# Designing a minibinder for a bacterial ANTAR domain-containing protein

The target is a bacterial ANTAR domain-containing protein: MTAAVDRDYAARWEVDGARGHADTMCCLIDSATEHLDGAQRTCAEAILDRARLVLADLDRLAEVLR

Starting minibinder: NREEAKRLYELAKKPAEAFATVLKRLHKLKEEFKDDPEVREALKTLIKGYKQLFEGTIEVIKLALENMEEEEEEEEEEEEEEEED

Computed backbone of the complex, before any changes:
């Protein structure tokens, strides 16, 4: 095992943790949107769409680190 | 209502407490992988998106809590109007 492999392994653990945190934020936004309407709801839905892109970026990074 | 507001507030504590730590760790990874352009660029994009996500999440939760408080005030006003009629 090389230092680069240990680095990738540690990084993947950090990315997995960040993904869990981002997923929690998605759930919070979804729940909060139930109390919003009009422009506020539209803004919150746009933020949720961006949150899903962050989850995709996290998944992509985890694949790169394999 | 008040129970839902308390639930949202309690659920928001985890992301708020973890945000600075997660962001710091992502920046540290970016430095560790400065010799790997693919990983470094992915981390750069991720850090930007992660920060925006947290800021947006906090704003959305604040707006929802404000709306729930406003709904309670409107409810009380309606009860007073019924007494006047």

Every structure here is predicted, and every binding verdict is computed from those models rather than measured.

## The middle of the interface

Round 1. Does Tyr50Ser in the binder reduce binding to the target?

Result: Yes, predicted binding drops sharply, and the starting design remains the baseline. Tyr50 hydrogen-bonds to target His21 and rests against His21 and Met25, while serine only grazes target Val54. Binder Pro15 also loses its hold on target His21 and Leu28, suggesting that the tyrosine supports the surrounding patch.

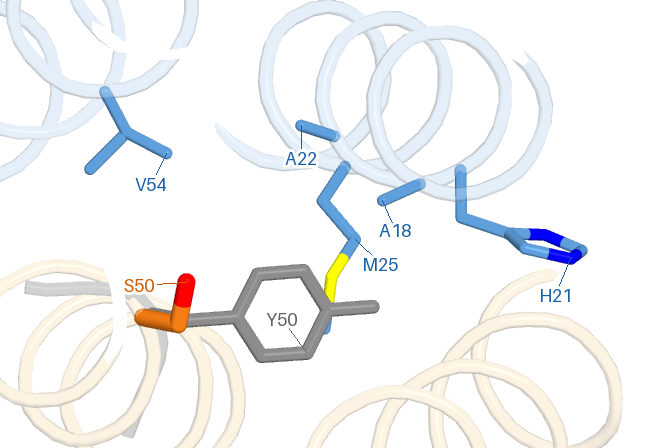
Tyr50Ser, with the old side chain in gray, the new one in orange, and target residues including His21, Met25 and Val54 in blue. Dashes in these pictures mark polar contacts in a single prediction; only those that persist from model to model count as bonds in the text.

Round 2. In which direction do Pro15Trp and Met68Gln shift affinity?

Result: Upward; predicted affinity rises, and both swaps join the baseline. Trp15 keeps proline's contacts with target His21 and Leu28, adds hydrogen bonds to His21, and spreads onto Thr24 and Met25. Gln68 stays against target His35 and adds a hydrogen bond to it. Replacing proline may also steady the binder's first helix, but neither swap can be credited alone.

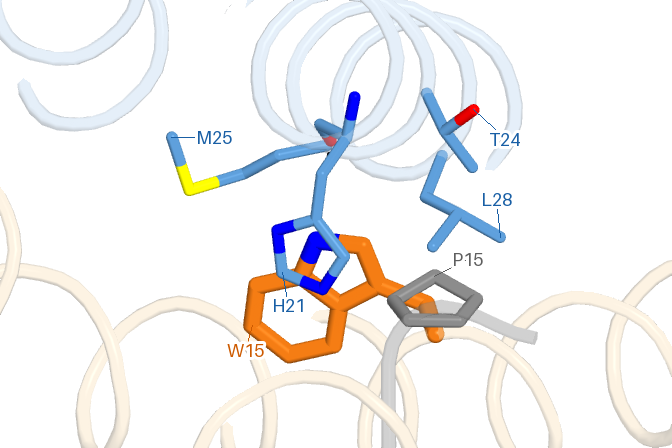
Pro15Trp beside target His21, Thr24, Met25 and Leu28.

Round 3. How does Leu53Ala affect recognition of the target?

Result: Modelled recognition improves, so Ala53 is carried forward. Leucine touches target Met25, Arg50, Ala51 and Val54; alanine keeps only Met25 and Arg50. Meanwhile, binder Val60 reaches target Ile47, and binder Asn67 hydrogen-bonds to target Gln40. A smaller side chain may let the second helix settle more comfortably.

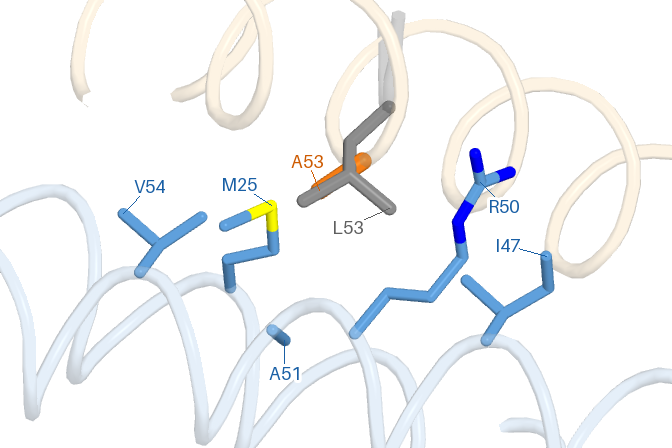
Leu53Ala among target Met25, Ile47, Arg50, Ala51 and Val54.

## Toward the ends of the helices

Round 4. With Leu8Phe and Val60Ile, is binding increased, decreased or unchanged?

Result: Essentially unchanged in the prediction, so the baseline stays. Phe8 presses against target Leu28, Ser31 and Ala32, which leucine only brushes. Ile60 adds target Leu36 and Cys43 to valine's Ala44 and Ile47. The extra hydrophobic contact brings no evident gain.

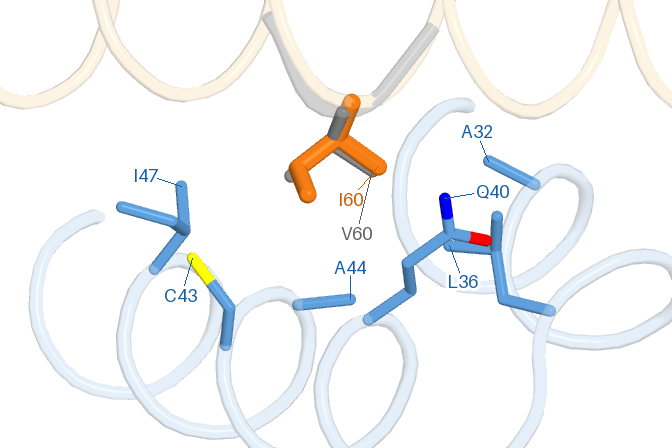
Val60Ile near target Leu36, Cys43, Ala44 and Ile47.

Round 5. How does a variant with Leu29Ala and Phe33Ser compare with the baseline?

Result: Its predicted affinity falls short, and both swaps are dropped. Ala29 still meets target Ala11 and Glu14, but Ser33 gives up most of phenylalanine's contact with target Arg7, Ala11 and Leu65. Binder Glu32 also loses its backbone hydrogen bond to Arg7. The missing ring is a plausible cause, though its effect is not isolated.

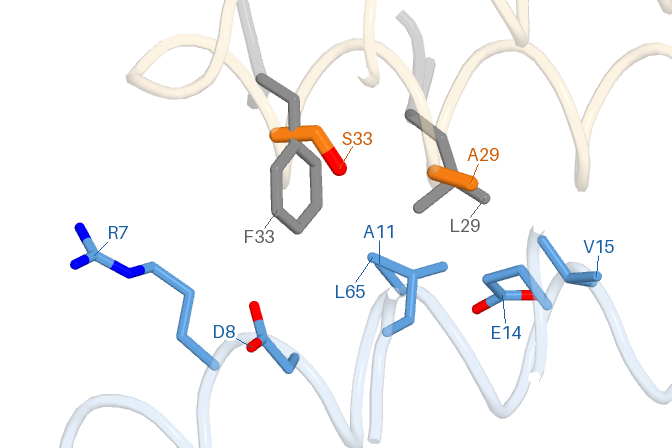
Leu29Ala and Phe33Ser facing target Arg7, Ala11, Glu14 and Leu65.

Round 6. Is Glu82Gly beneficial, detrimental or neutral?

Result: Neutral for predicted binding, and the baseline stands. This position lies in the binder's acidic tail, where neither residue makes lasting contact with the target.

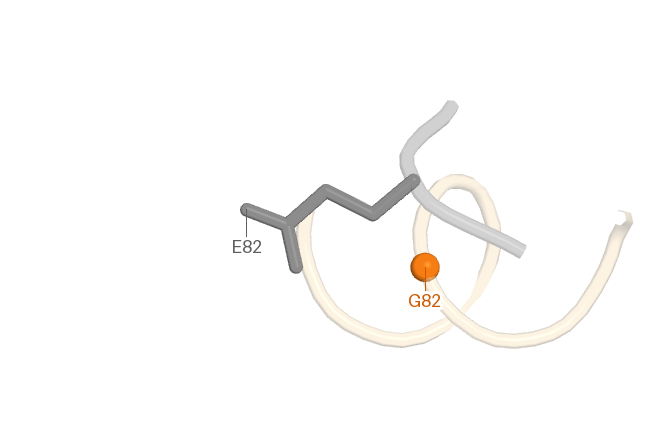
Glu82Gly, with no target residue close enough to draw.

## Around the binder's loop

Round 7. Does Phe33Tyr reduce binding?

Result: No, predicted binding holds, though the swap is not adopted. Tyrosine preserves the ring's contacts with target Arg7, Ala11 and Leu65 and adds hydrogen bonds to Asp8 and the Arg7 backbone. These may merely replace bonds to water.

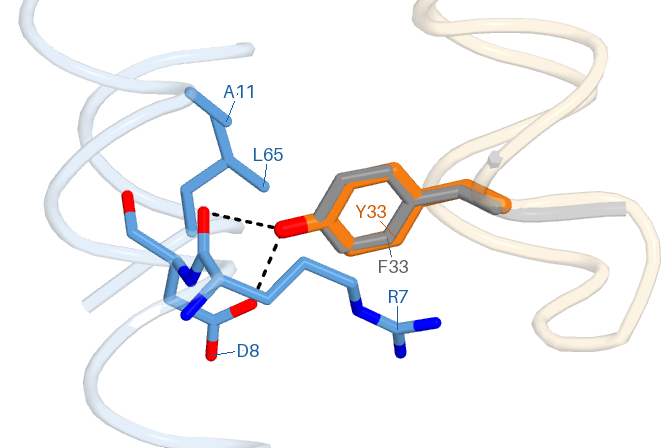
Phe33Tyr beside target Arg7, Asp8, Ala11 and Leu65.

Round 8. Which way does Glu32Met move affinity?

Result: Downward; predicted affinity falls steeply, so Glu32 stays. Methionine still lies against target Arg7, but the backbone hydrogen bond to that residue disappears. Binder Asp35 loses its salt bridge to Arg7, and binder Val39 its contact with target Leu65. A hydrophobic residue at this helix end may unsettle the adjoining loop.

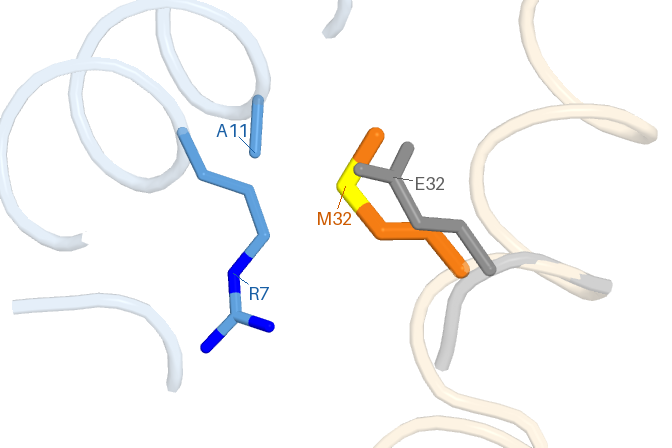
Glu32Met near target Arg7 and Ala11.

Round 9. What does Lys28Arg do to recognition?

Result: Modelled recognition looks much the same, leaving the baseline in place. Lysine has no stable target partner, whereas arginine forms a salt bridge with target Glu14. Binder Arg25 already pairs with that glutamate, which may limit the value of another positive charge.

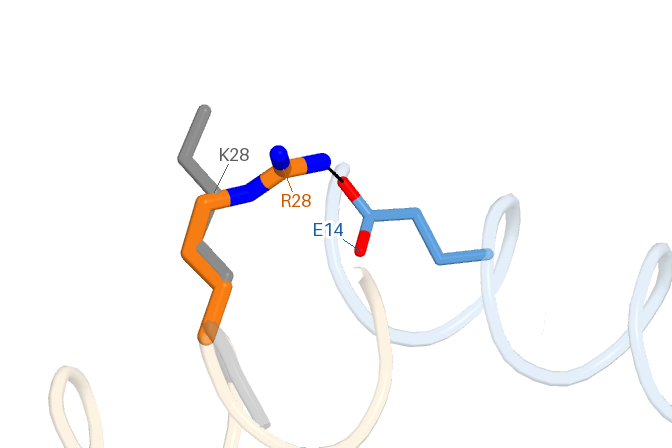
Lys28Arg with target Glu14.

Round 10. Do Phe33Tyr and Val39Ala together leave binding increased, decreased or unchanged?

Result: Predicted binding is about unchanged, and neither swap is kept. Tyr33 again adds hydrogen bonds to target Arg7 and Asp8, while Ala39 largely withdraws from target Leu65. Since Phe33Tyr alone is neutral, valine's contact appears dispensable here.

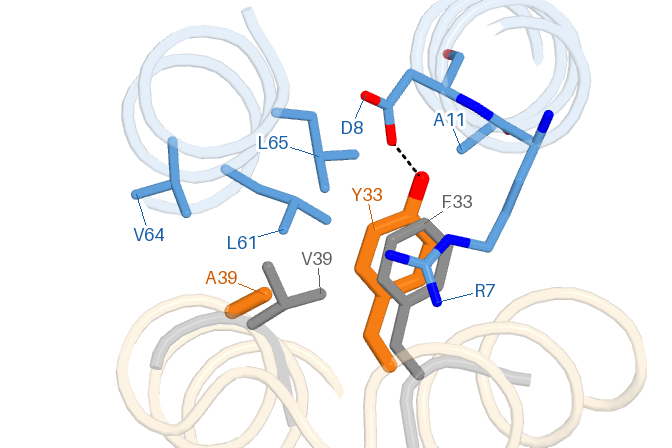
Phe33Tyr and Val39Ala near target Arg7, Asp8, Val64 and Leu65.

## Along the second helix

Round 11. How does the Tyr50Phe and Val60Met variant compare with the baseline?

Result: It falls far short in predicted affinity and is discarded. Phe50 keeps the ring's contacts but cannot make tyrosine's hydrogen bonds to target His21 and the backbone of Ala18 and Ala22. Met60 adds target Leu36 and Cys43, as Ile60 does without penalty in round 4. That points toward the lost hydroxyl, although methionine may contribute.

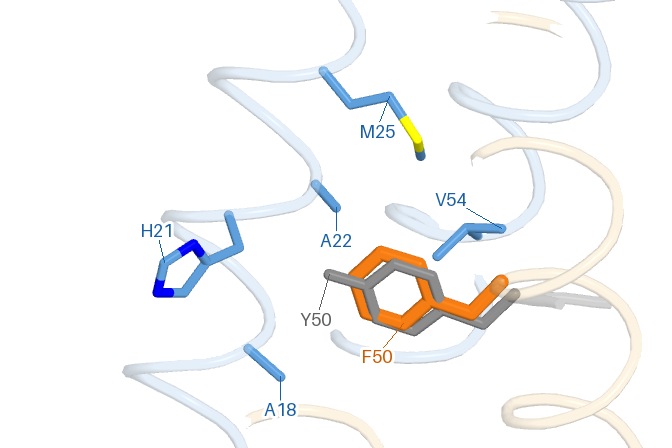
Tyr50Phe among target Ala18, His21, Ala22, Met25 and Val54.

Round 12. Which label fits Val60Ile alone: beneficial, detrimental or neutral?

Result: Neutral in the prediction, so valine remains. Isoleucine keeps target Ala44 and trades Ile47 for Ile29, apparently an even exchange of hydrophobic contacts.

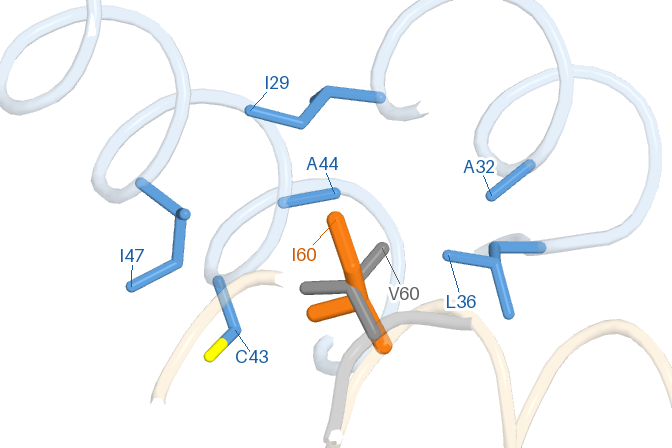
Val60Ile beside target Ile29, Ala44 and Ile47.

Round 13. Does Phe54Tyr weaken binding?

Result: No, binding is expected to hold, and the baseline is unchanged. Either ring only skims target Met25, and the added hydroxyl finds no target partner.

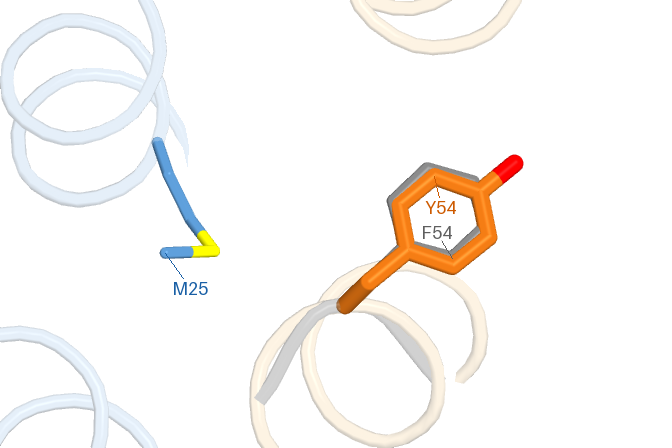
Phe54Tyr near target Met25.

Round 14. In which direction does Gly56Ala shift affinity?

Result: Neither; predicted affinity is about level, and glycine stays. The new methyl group firms up a faint contact with target Ile47, while binder Ala53 loses target Arg50. These small changes may cancel.

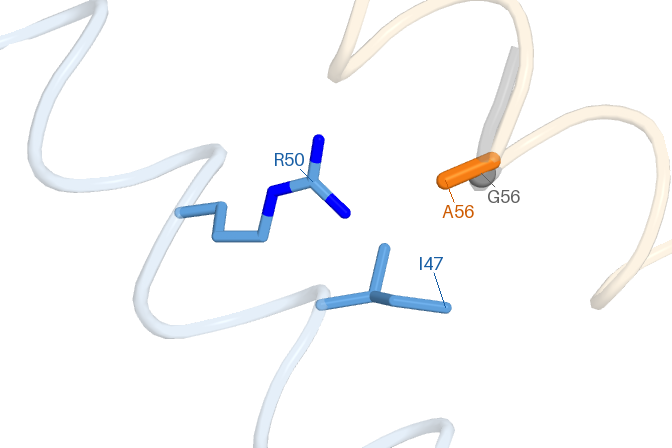
Gly56Ala beside target Ile47 and Arg50.

Round 15. How do Val39Ala and Ala42Ile affect recognition?

Result: Modelled recognition is essentially the same, so neither is carried forward. Ala39 loosens the contact with target Leu65. Ile42 reaches target Arg60, Leu61 and Val64, where alanine only grazes Leu61. This patch seems to tolerate some redistribution of bulk.

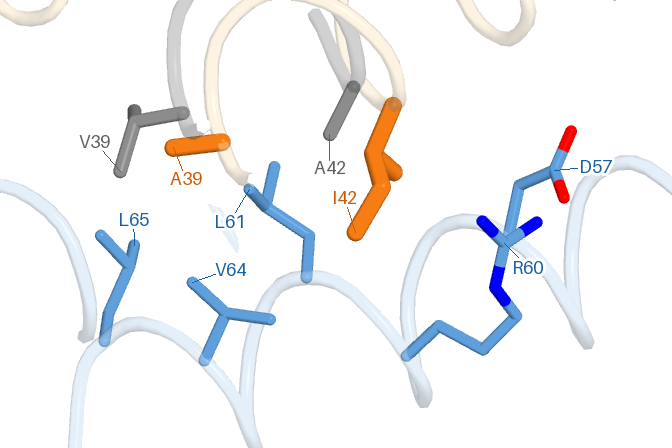
Ala42Ile and Val39Ala facing target Arg60, Leu61, Val64 and Leu65.

## The flanks of the interface

Round 16. Is binding increased, decreased or unchanged by Lys28Arg with Val60Ile?

Result: About unchanged in the prediction, and the baseline holds. Arg28 again gains a salt bridge to target Glu14, and Ile60 again trades target Ile47 for Ile29. These individually neutral swaps stay neutral together.

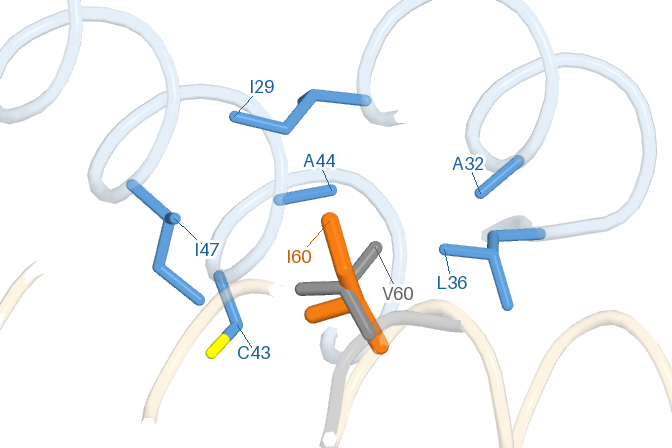
Val60Ile among target Ile29, Leu36, Ala44 and Ile47.

Round 17. How does the Glu32Gln variant compare with the baseline?

Result: It matches closely in predicted affinity and is not adopted. Glutamine lies less snugly against target Arg7 but preserves the backbone hydrogen bond. Set beside Glu32Met, this suggests that polarity and that bond matter more than negative charge.

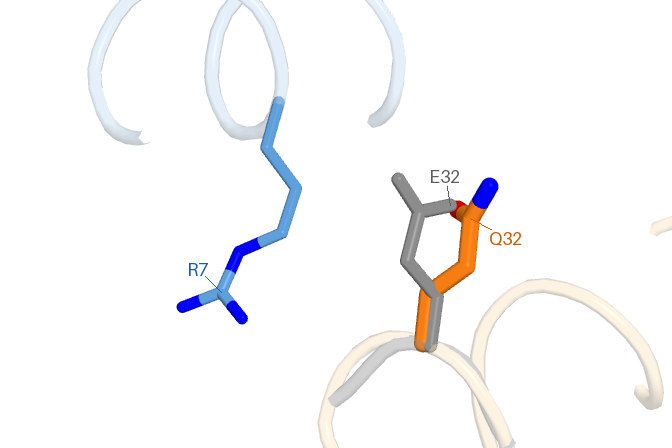
Glu32Gln with target Arg7.

## What this target wants from a binder

The best design carries Pro15Trp, Leu53Ala and Met68Gln. It has a confidently modelled interface and is predicted to bind far better than the start.

Final sequence: NREEAKRLYELAKKWAEAFATVLKRLHKLKEEFKDDPEVREALKTLIKGYKQAFEGTIEVIKLALENQEEEEEEEEEEEEEEEED

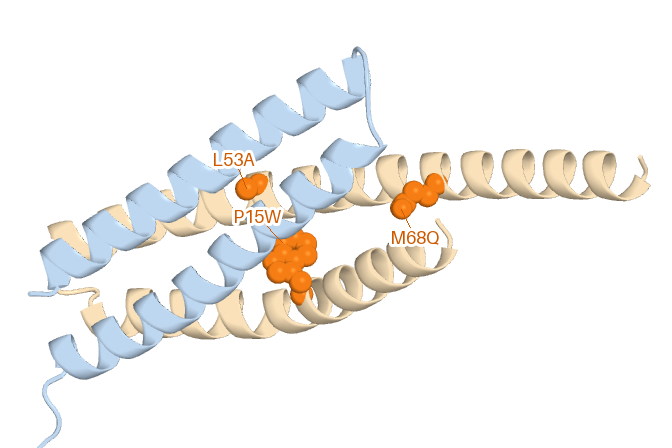
The final complex, with the target in pale blue, the binder in pale orange, and side chains that differ from the start as orange spheres.

The predictions favor large aromatic residues that can hydrogen-bond around target His21 and Met25: tyrosine at binder position 50 and tryptophan at 15. The evidence for Trp15 is shared with Gln68, a polar partner for target His35. At binder position 53, small alanine is preferred to leucine, while valine and isoleucine serve equally at 60.

Near target Arg7, the models favor glutamate or glutamine at binder position 32 and phenylalanine or tyrosine at 33, with binder Asp35 supplying a salt bridge.

They argue against serine at binder position 50, methionine at 32, shrinking 29 and 33 together, and pairing Phe50 with Met60. Extra contacts from binder positions 8, 28, 42 and 56 bring no clear predicted gain, so the priority is to preserve the packing and hydrogen bonds around target His21 and Arg7.